The target is the FAD assembly factor SdhE from Paracoccaceae.

Target sequence: MDSVFATGVAAAAPEASDRLKRLRLRCWRRGTREMDLILGPYADGPLGELDPDALDEFERLIEAEDQDLYRWVSAQAAPPPDLAPAVLRIRAHLGVG

Starting minibinder sequence: QSEEEELRRADMKFLISIAFKQFVKDGDTFDEKLDKIIEQFGDRYPSPEDLEEFREMAKEFLKENQ

Here is the predicted structure of the unmutated complex.
């Protein structure tokens, strides 16, 4: 572990803030109304409160094609097991089950 | 097929639910609530039959979520 990383706590904080800003932008700019309304409110609320592992899961989730992500969140298809927790958190925020 | 119809209705209910949660206000009248839901997603249903089904499902949703 180099000393730059250890003394760069403030730099790590700006980097984490930038990550959340980029993720929020990706959530609001999906290009369809339903996907913006699924991901945008989540990005504006719960996303910033996720622990690191849950945030990593979410970032992997939104790399999926919108078609698949929509089917998972709307319960029209089962998500991959490793992404299911992230899908369930989004569904809970939407109030759909 | 029955599964396709079930998925289509599940899709409609999902869209109604998210439109309701995000745009319907406590002070809106029943007709205002319905109009808001249709405004968000009605254009996904160019068939008059599908749009009427969506509208009827939205009405039923609103009755259950008074």
């Amino acid at each position: 572990m180099d000393s730059v990383f250890a003394t760069g706590v403030a730099a790590a904080a700006p980097e984490a803030s930038d990550r959340l800003k980029r993720l929020r932008l990706r959530c609001w700019r999906r290009g369809t109304r339903e996907m913006d309304l699924i991901l945008g409110p989540y990005a504006d609320g719960p996303l910033g409160e996720l622990d690191p592992d849950a945030l990593d899961e979410f970032e992997r989730l939104i790399e999926a094609e919108d078609q698949d992500l929509y089917r998972w969140v709307s319960a029209q298809a089962a998500p991959p097991p490793d992404l299911a927790p992230a899908v369930l958190r989004i569904r809970a925020h939407l109030g759909v089950g | 097929q029955s599964e396709e119809e079930e998925l289509r209705r599940a899709d409609m209910k999902f869209l109604i639910s998210i439109a309701f949660k995000q745009f319907v206000k406590d002070g809106d009248t029943f007709d205002e609530k319905l109009d808001k839901i249709i405004e968000q997603f009605g254009d996904r249903y160019p068939s008059p039959e599908d749009l009427e089904e969506f509208r009827e499902m939205a009405k039923e949703f609103l009755k259950e979520n008074q």

All structures and binding effects described here are computed, and none has been measured.

The first candidate changes the binder's Leu7 to Ile, Asp11 to Asn, Phe23 to Met and Phe41 to Arg. These mutations make predicted binding far weaker than for the starting design, which remains the baseline, the best design so far. No reliable complex emerges. In the baseline, Leu7 and Asp11 meet the target's Gln76, Asp11 also hydrogen-bonds to its Tyr70, and Phe23 rests on its Leu37. Phe41 lies against the target's Arg33 and Glu34, so an arginine there may be repelled by Arg33.

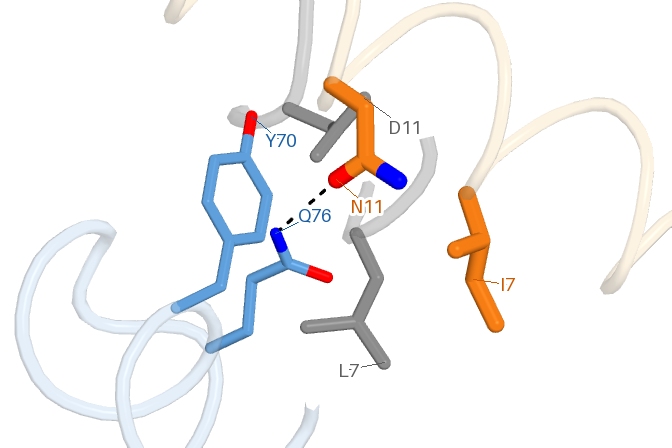
Asp11 to Asn and Leu7 to Ile near the target's Tyr70 and Gln76, with old side chains gray, new ones orange and target residues blue. These views use one predicted model apiece and draw its polar contacts as dashes; a bond that most other predictions lack is treated as absent in the text.

Changing the binder's Phe14 to Lys and Arg44 to Gln is likely very detrimental to binding, and the baseline stays. Phe14, on the first helix, sits against the target's Ile38, Tyr70, Val73, Ser74, Leu94 and Val96, while Arg44 forms a salt bridge with its Glu34. The candidate has no dependable pose, plausibly because burying a charge in that largely hydrophobic patch is costly.

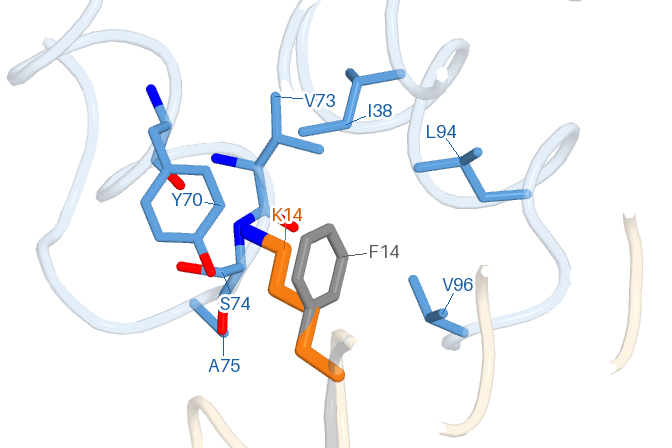
Phe14 to Lys, overlaid on the baseline's pose, among target residues including Ile38, Tyr70, Val73 and Leu94.

With Gln22 to Asn and Asp31 to Glu in the binder, predicted binding comes out stronger, and both mutations enter the baseline. The shorter Asn22 still leans on the target's Leu37 but gives up the hydrogen bond to its backbone. Position 31 makes no lasting contact before or after. Elsewhere, the binder's Ile18 reaches the target's Glu34, and Asp11 packs less against Gln76. These shifts do not clearly explain the gain.

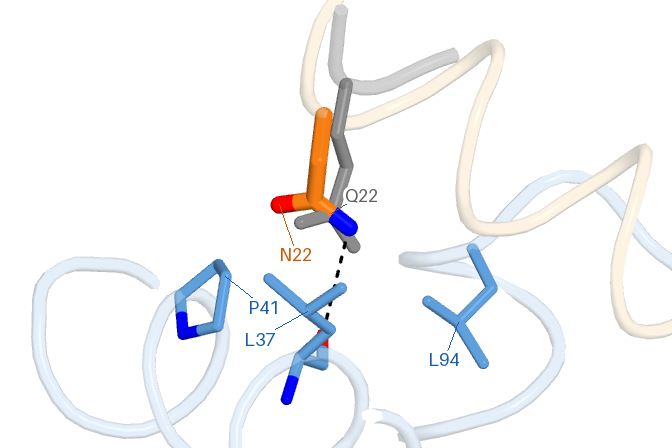
Gln22 to Asn beside the target's Leu37, Pro41 and Leu94.

The binder is next changed by Leu7 to Tyr, Ser17 to Tyr, Asn22 to Gln and Gln40 to Met. What follows for predicted binding is severe impairment, with no trustworthy pose, and none is kept. In the baseline, Leu7 meets the target's Gln76, Ser17 grazes its Val96, Asn22 touches its Leu37 and Gln40 makes a backbone hydrogen bond with its Arg33. The bulky tyrosines could crowd the interface, but the cause is unresolved.

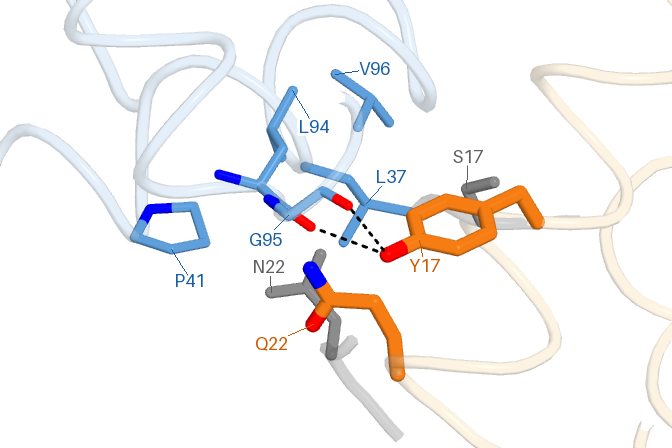
Ser17 to Tyr and Asn22 to Gln, with the target's Leu37, Pro41, Leu94, Gly95 and Val96.

The predicted outcome for the binder's Lys21 to His and Asp43 to Glu is a loss, so the baseline holds. His21 keeps the lysine's hydrogen bond to the backbone of the target's His93 and adds packing on His93 and Leu94. Glu43 preserves the salt bridge with the target's Arg33. The contacts do not account for the decline, and show that extra packing need not mean a better design.

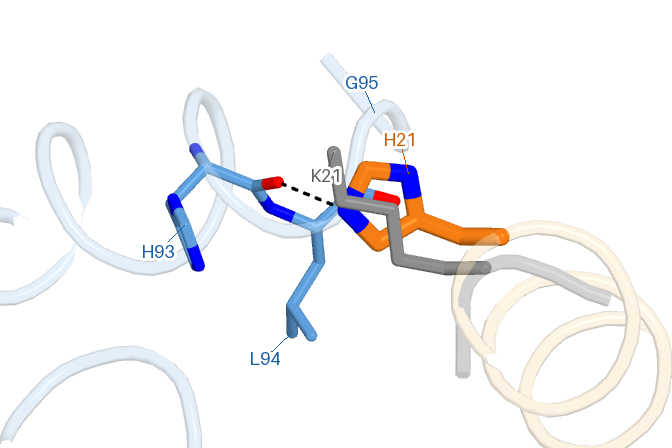
Lys21 to His next to the target's His93, Leu94 and Gly95.

In the candidate carrying Leu7 to Glu, Phe14 to Gln, Phe23 to Ser and Gln40 to Tyr, modelled recognition of the target is far poorer, and the mutations are dropped. No convincing complex forms. Polar side chains replace the hydrophobic ones that cover the target's Gln76, its patch around Tyr70 and Val73, and its Leu37. Losing that cover is a likely cause, although the tyrosine introduced near the target's Arg33 may contribute.

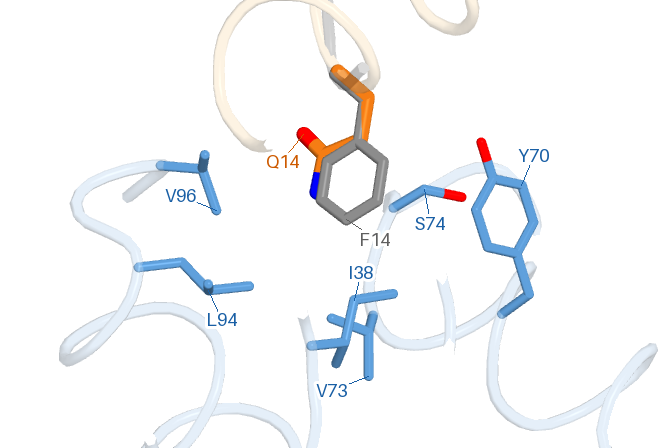
Phe14 to Gln, overlaid on the baseline's pose, with target residues including Ile38, Tyr70, Val73 and Leu94.

Mutating the binder's Asn22 to Met and Phe41 to Glu makes predicted binding much weaker, and neither is retained. In the baseline both touch the target's Leu37, and Phe41, on the second helix, also covers its Arg33 and Glu34. The candidate's placement is uncertain. Both charges have now fared badly at position 41, each alongside other mutations, which suggests that this site values a broad nonpolar ring over charge pairing.

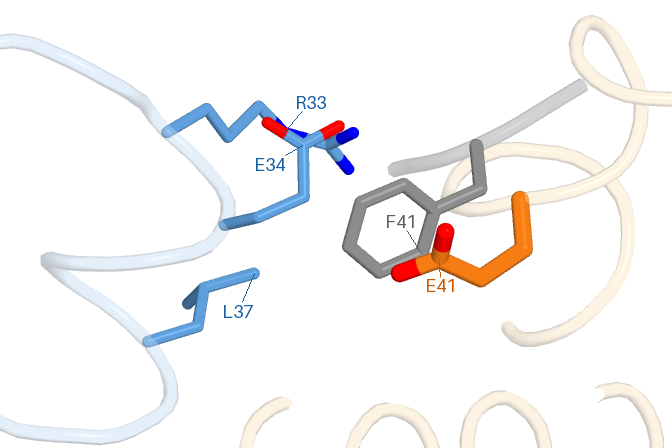
Phe41 to Glu facing the target's Arg33, Glu34 and Leu37.

The binder's Ser17 to His and Ile18 to Val are likely neutral as a pair, and the baseline is unchanged. His17 packs against the target's Val96, which serine only brushes. Val18 keeps the target's Leu94 and trades its Glu34 for Leu37. Meanwhile the binder's Lys21 gains packing on the target's His93, and Asn22 leaves Leu37. The gains and losses may simply cancel.

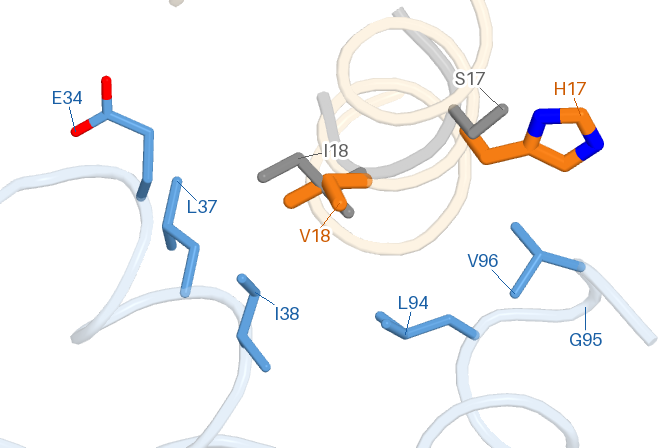
Ile18 to Val and Ser17 to His, with target residues including Glu34, Leu37, Leu94 and Val96.

With Leu7 to Ile, Ile18 to Val, Asn22 to Gln and Tyr45 to Phe, computed binding comes out far weaker than for the baseline, which stays. Ile7 only skims the target's Gln76, Val18 hardly reaches its Leu37 and Leu94, and Gln22 moves from Leu37 to the target's Pro41. Position 45, in a binder loop, has no stable contact either way. The first helix appears more loosely seated. Val18 is tolerated in the previous candidate, so it is unlikely to be the sole cause.

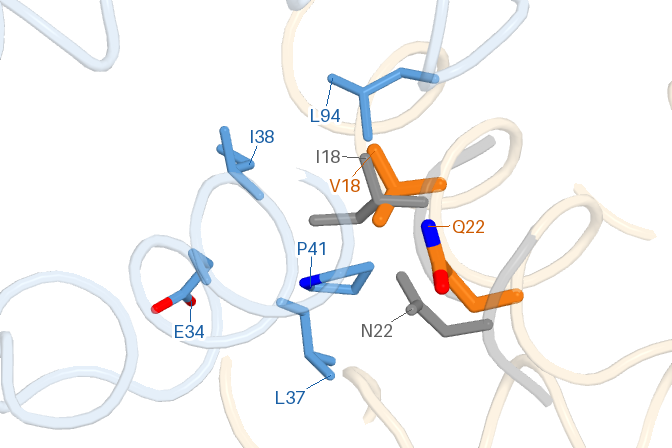
Ile18 to Val and Asn22 to Gln near the target's Glu34, Leu37, Ile38, Pro41 and Leu94.

The binder is changed by Leu7 to Phe, Asp11 to Glu, Lys21 to Arg and Asp43 to Glu. A large drop in predicted binding follows, and all are discarded. Phe7 exchanges packing on the target's Gln76 for a backbone hydrogen bond. Glu11 holds the target's Tyr70 but loses its bond to Gln76, and Glu43 loses the salt bridge with the target's Arg33. Arg21 adds contacts with the target's His93 and Leu94, yet the binder's Leu15, Ile18 and Phe41 lose packing on Tyr70, Glu34 and Arg33, respectively. The larger side chains may push the helices out of position.

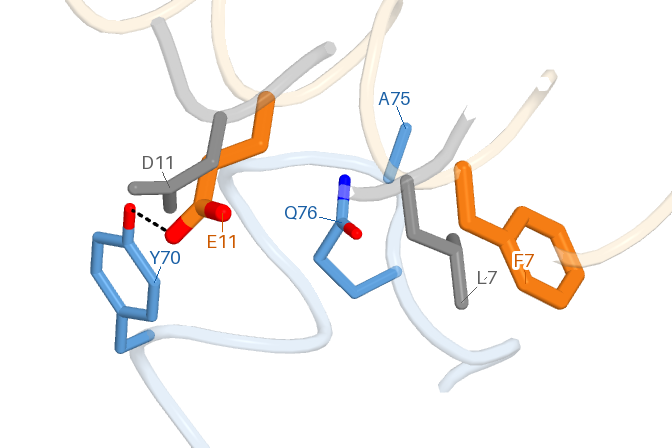
Asp11 to Glu and Leu7 to Phe beside the target's Tyr70, Ala75 and Gln76.

The computed result for the binder's Leu7 to Ile and Phe23 to Tyr is a loss against the baseline, and neither is adopted. Tyr23 rests on the target's Leu37 as phenylalanine does, while Ile7 again makes only glancing contact with its Gln76. Isoleucine branches closer to the backbone than leucine and may fill this spot less well, though the new hydroxyl at position 23 could also carry a cost.

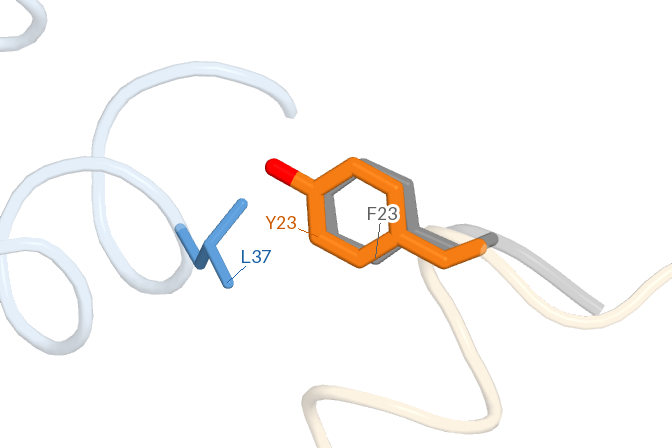
Phe23 to Tyr against the target's Leu37.

In the candidate with Phe14 to Leu, Ser17 to His, Phe30 to Pro and Arg44 to Asn, predicted recognition of the target improves, and this becomes the baseline. Leu14 keeps the target's Tyr70, Val73 and Ser74 but releases Ile38, Leu94 and Val96. His17 packs on the target's Gly95 and Val96 and hydrogen-bonds to the backbone of Leu94 and Gly95. Asn44 replaces the salt bridge to the target's Glu34 with a hydrogen bond, removing a positive charge close to its Arg33. Position 30 has no steady contact before or after.

Around these sites, the binder's Ile18 shifts from the target's Glu34 to Leu37, Asn22 shifts from Leu37 to Pro41, Lys21 packs on His93, and Leu15 eases off Tyr70. His17 forms no such backbone bonds in the earlier candidate that retains Phe14, so the smaller leucine may let it settle in. Reduced charge repulsion may also help, but no mutation can be credited alone.

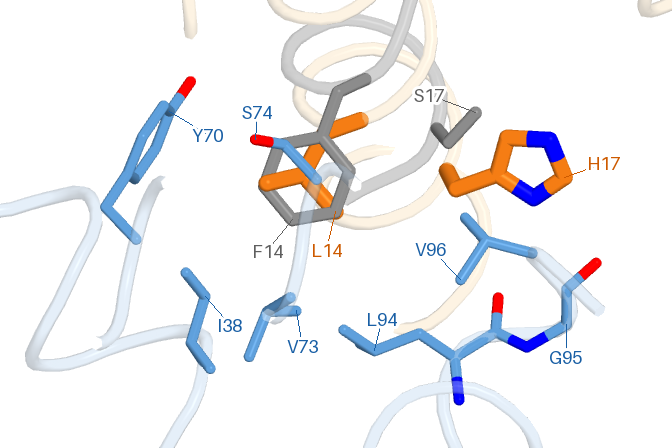
Phe14 to Leu and Ser17 to His, with target residues including Tyr70, Val73, Leu94, Gly95 and Val96.

Changing the binder's Leu7 to Met, Asp11 to Glu, Leu15 to Phe and Gln40 to His makes predicted binding far weaker, and the baseline stands. No credible pose is found. The mutations alter the packing on the target's Gln76 and the hydrogen bonds to its Tyr70 and Arg33. They also put a ring where Leu15 lightly touches the target's Glu34 and Tyr70, and there may be too little room for it.

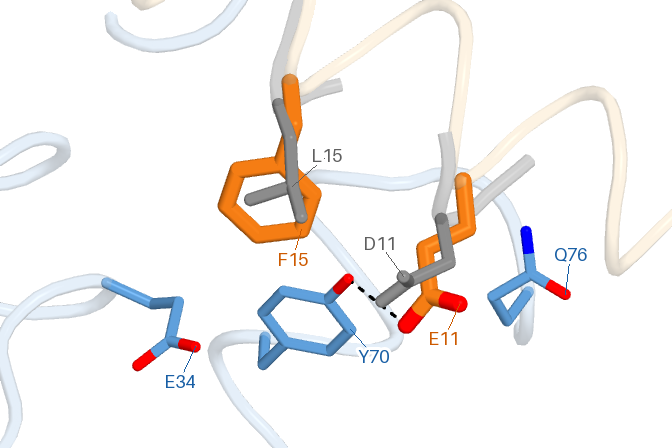
Asp11 to Glu and Leu15 to Phe near the target's Glu34, Tyr70 and Gln76.

The binder's Leu15 to Met and Asn22 to Trp are likely, as a pair, strongly detrimental to binding, and both are set aside. Leu15 lies at the edge of the target's Glu34 and Tyr70, and Asn22 fits against its Pro41. The candidate cannot be placed with confidence. Tryptophan may be too large here, in keeping with the poor showing of other candidates that lengthen Asn22.

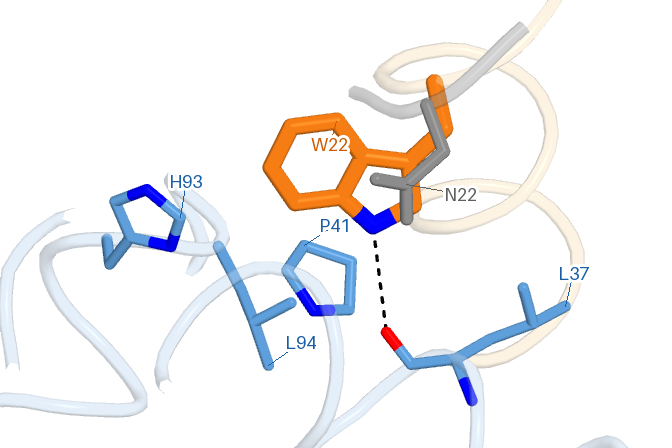
Asn22 to Trp among the target's Leu37, Pro41, His93 and Leu94.

With Ala10 to Thr and Lys21 to Arg in the binder, predicted binding comes out weaker, leaving the baseline in place. Thr10 packs on the target's Gln76, which alanine barely reaches. Arg21 keeps the bond to the backbone of the target's His93, adds further hydrogen bonding to that residue and moves its packing to Leu94. However, the binder's Leu14 loses the target's Val73, so contacts at the edges may come at the expense of the central fit.

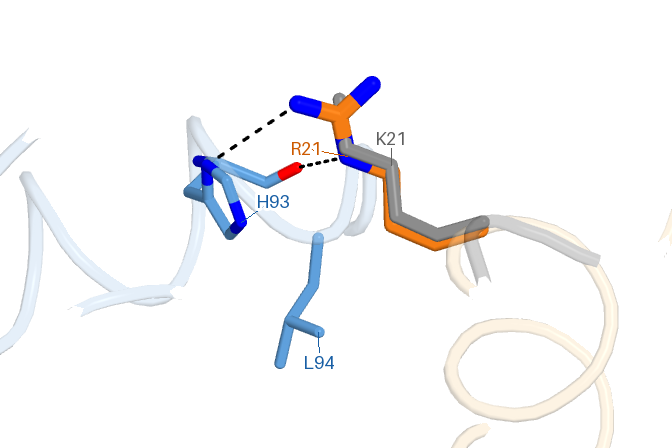
Lys21 to Arg beside the target's His93 and Leu94.

The binder is changed by Glu6 to Gln and Ile18 to Val. What follows is an enhancement of predicted binding, and both are carried forward. Position 6 has no persistent target contact in either form. Val18 keeps the target's Leu37 and Leu94 and lets go of its Ile38. The contacts offer no clear explanation, and the removed negative charge could matter as much as the smaller side chain. The mixed results with Val18 suggest that its value depends on the surrounding sequence.

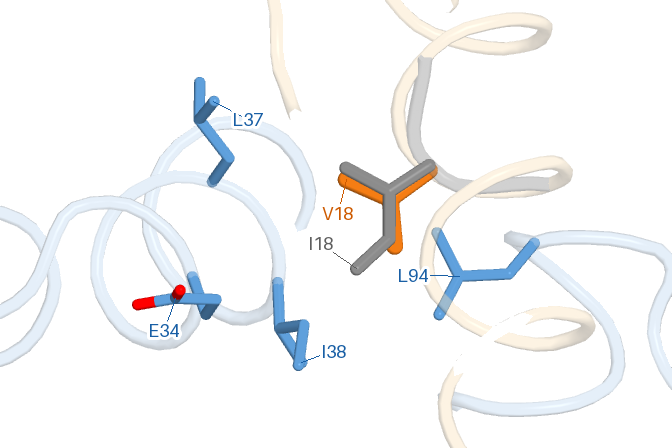
Ile18 to Val with the target's Glu34, Leu37, Ile38 and Leu94.

This candidate is the best overall, with a confidently modelled interface and far better predicted binding than the start. It carries Glu6 to Gln, Phe14 to Leu, Ser17 to His, Ile18 to Val, Gln22 to Asn, Phe30 to Pro, Asp31 to Glu and Arg44 to Asn.

Final sequence: QSEEEQLRRADMKLLIHVAFKNFVKDGDTPEEKLDKIIEQFGDNYPSPEDLEEFREMAKEFLKENQ

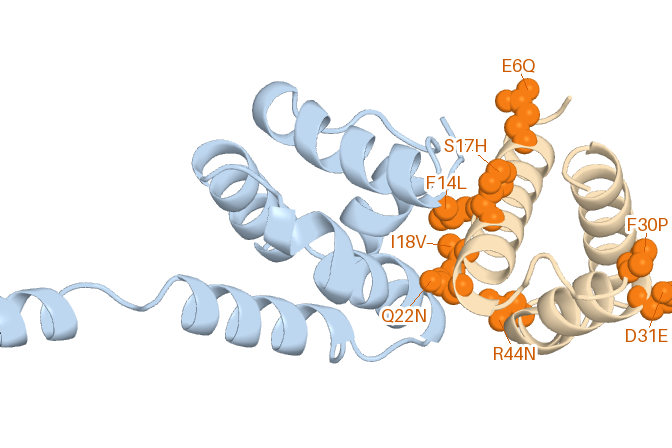
The whole final complex, with the target pale blue, the binder pale orange and side chains that differ from the start as orange spheres.

The predictions favor a first helix with a closely fitted hydrophobic face: Leu7 on the target's Gln76, Leu14 on its Tyr70, Val73 and Ser74, Leu15 on its Glu34, Val18 on its Leu37 and Leu94, and Phe23 on its Leu37. Polar binder residues anchor that face. Asp11 hydrogen-bonds to the target's Tyr70, while His17, Lys21 and Asn22 bond to the target's backbone at Leu94 and Gly95, His93, and Leu37, respectively. On the second helix, the predictions favor the ring of Phe41 over the target's Arg33 and Glu34, flanked by neutral hydrogen-bonding partners, Gln40 for Arg33 and Asn44 for Glu34.

They disfavor charged or polar replacements at binder positions 14 and 41, longer side chains at 11 and 22, and substitutes for Leu7 or Lys21. Because every candidate combines mutations, these preferences are inferences, but together they point toward snug packing and well-placed hydrogen bonds over added bulk.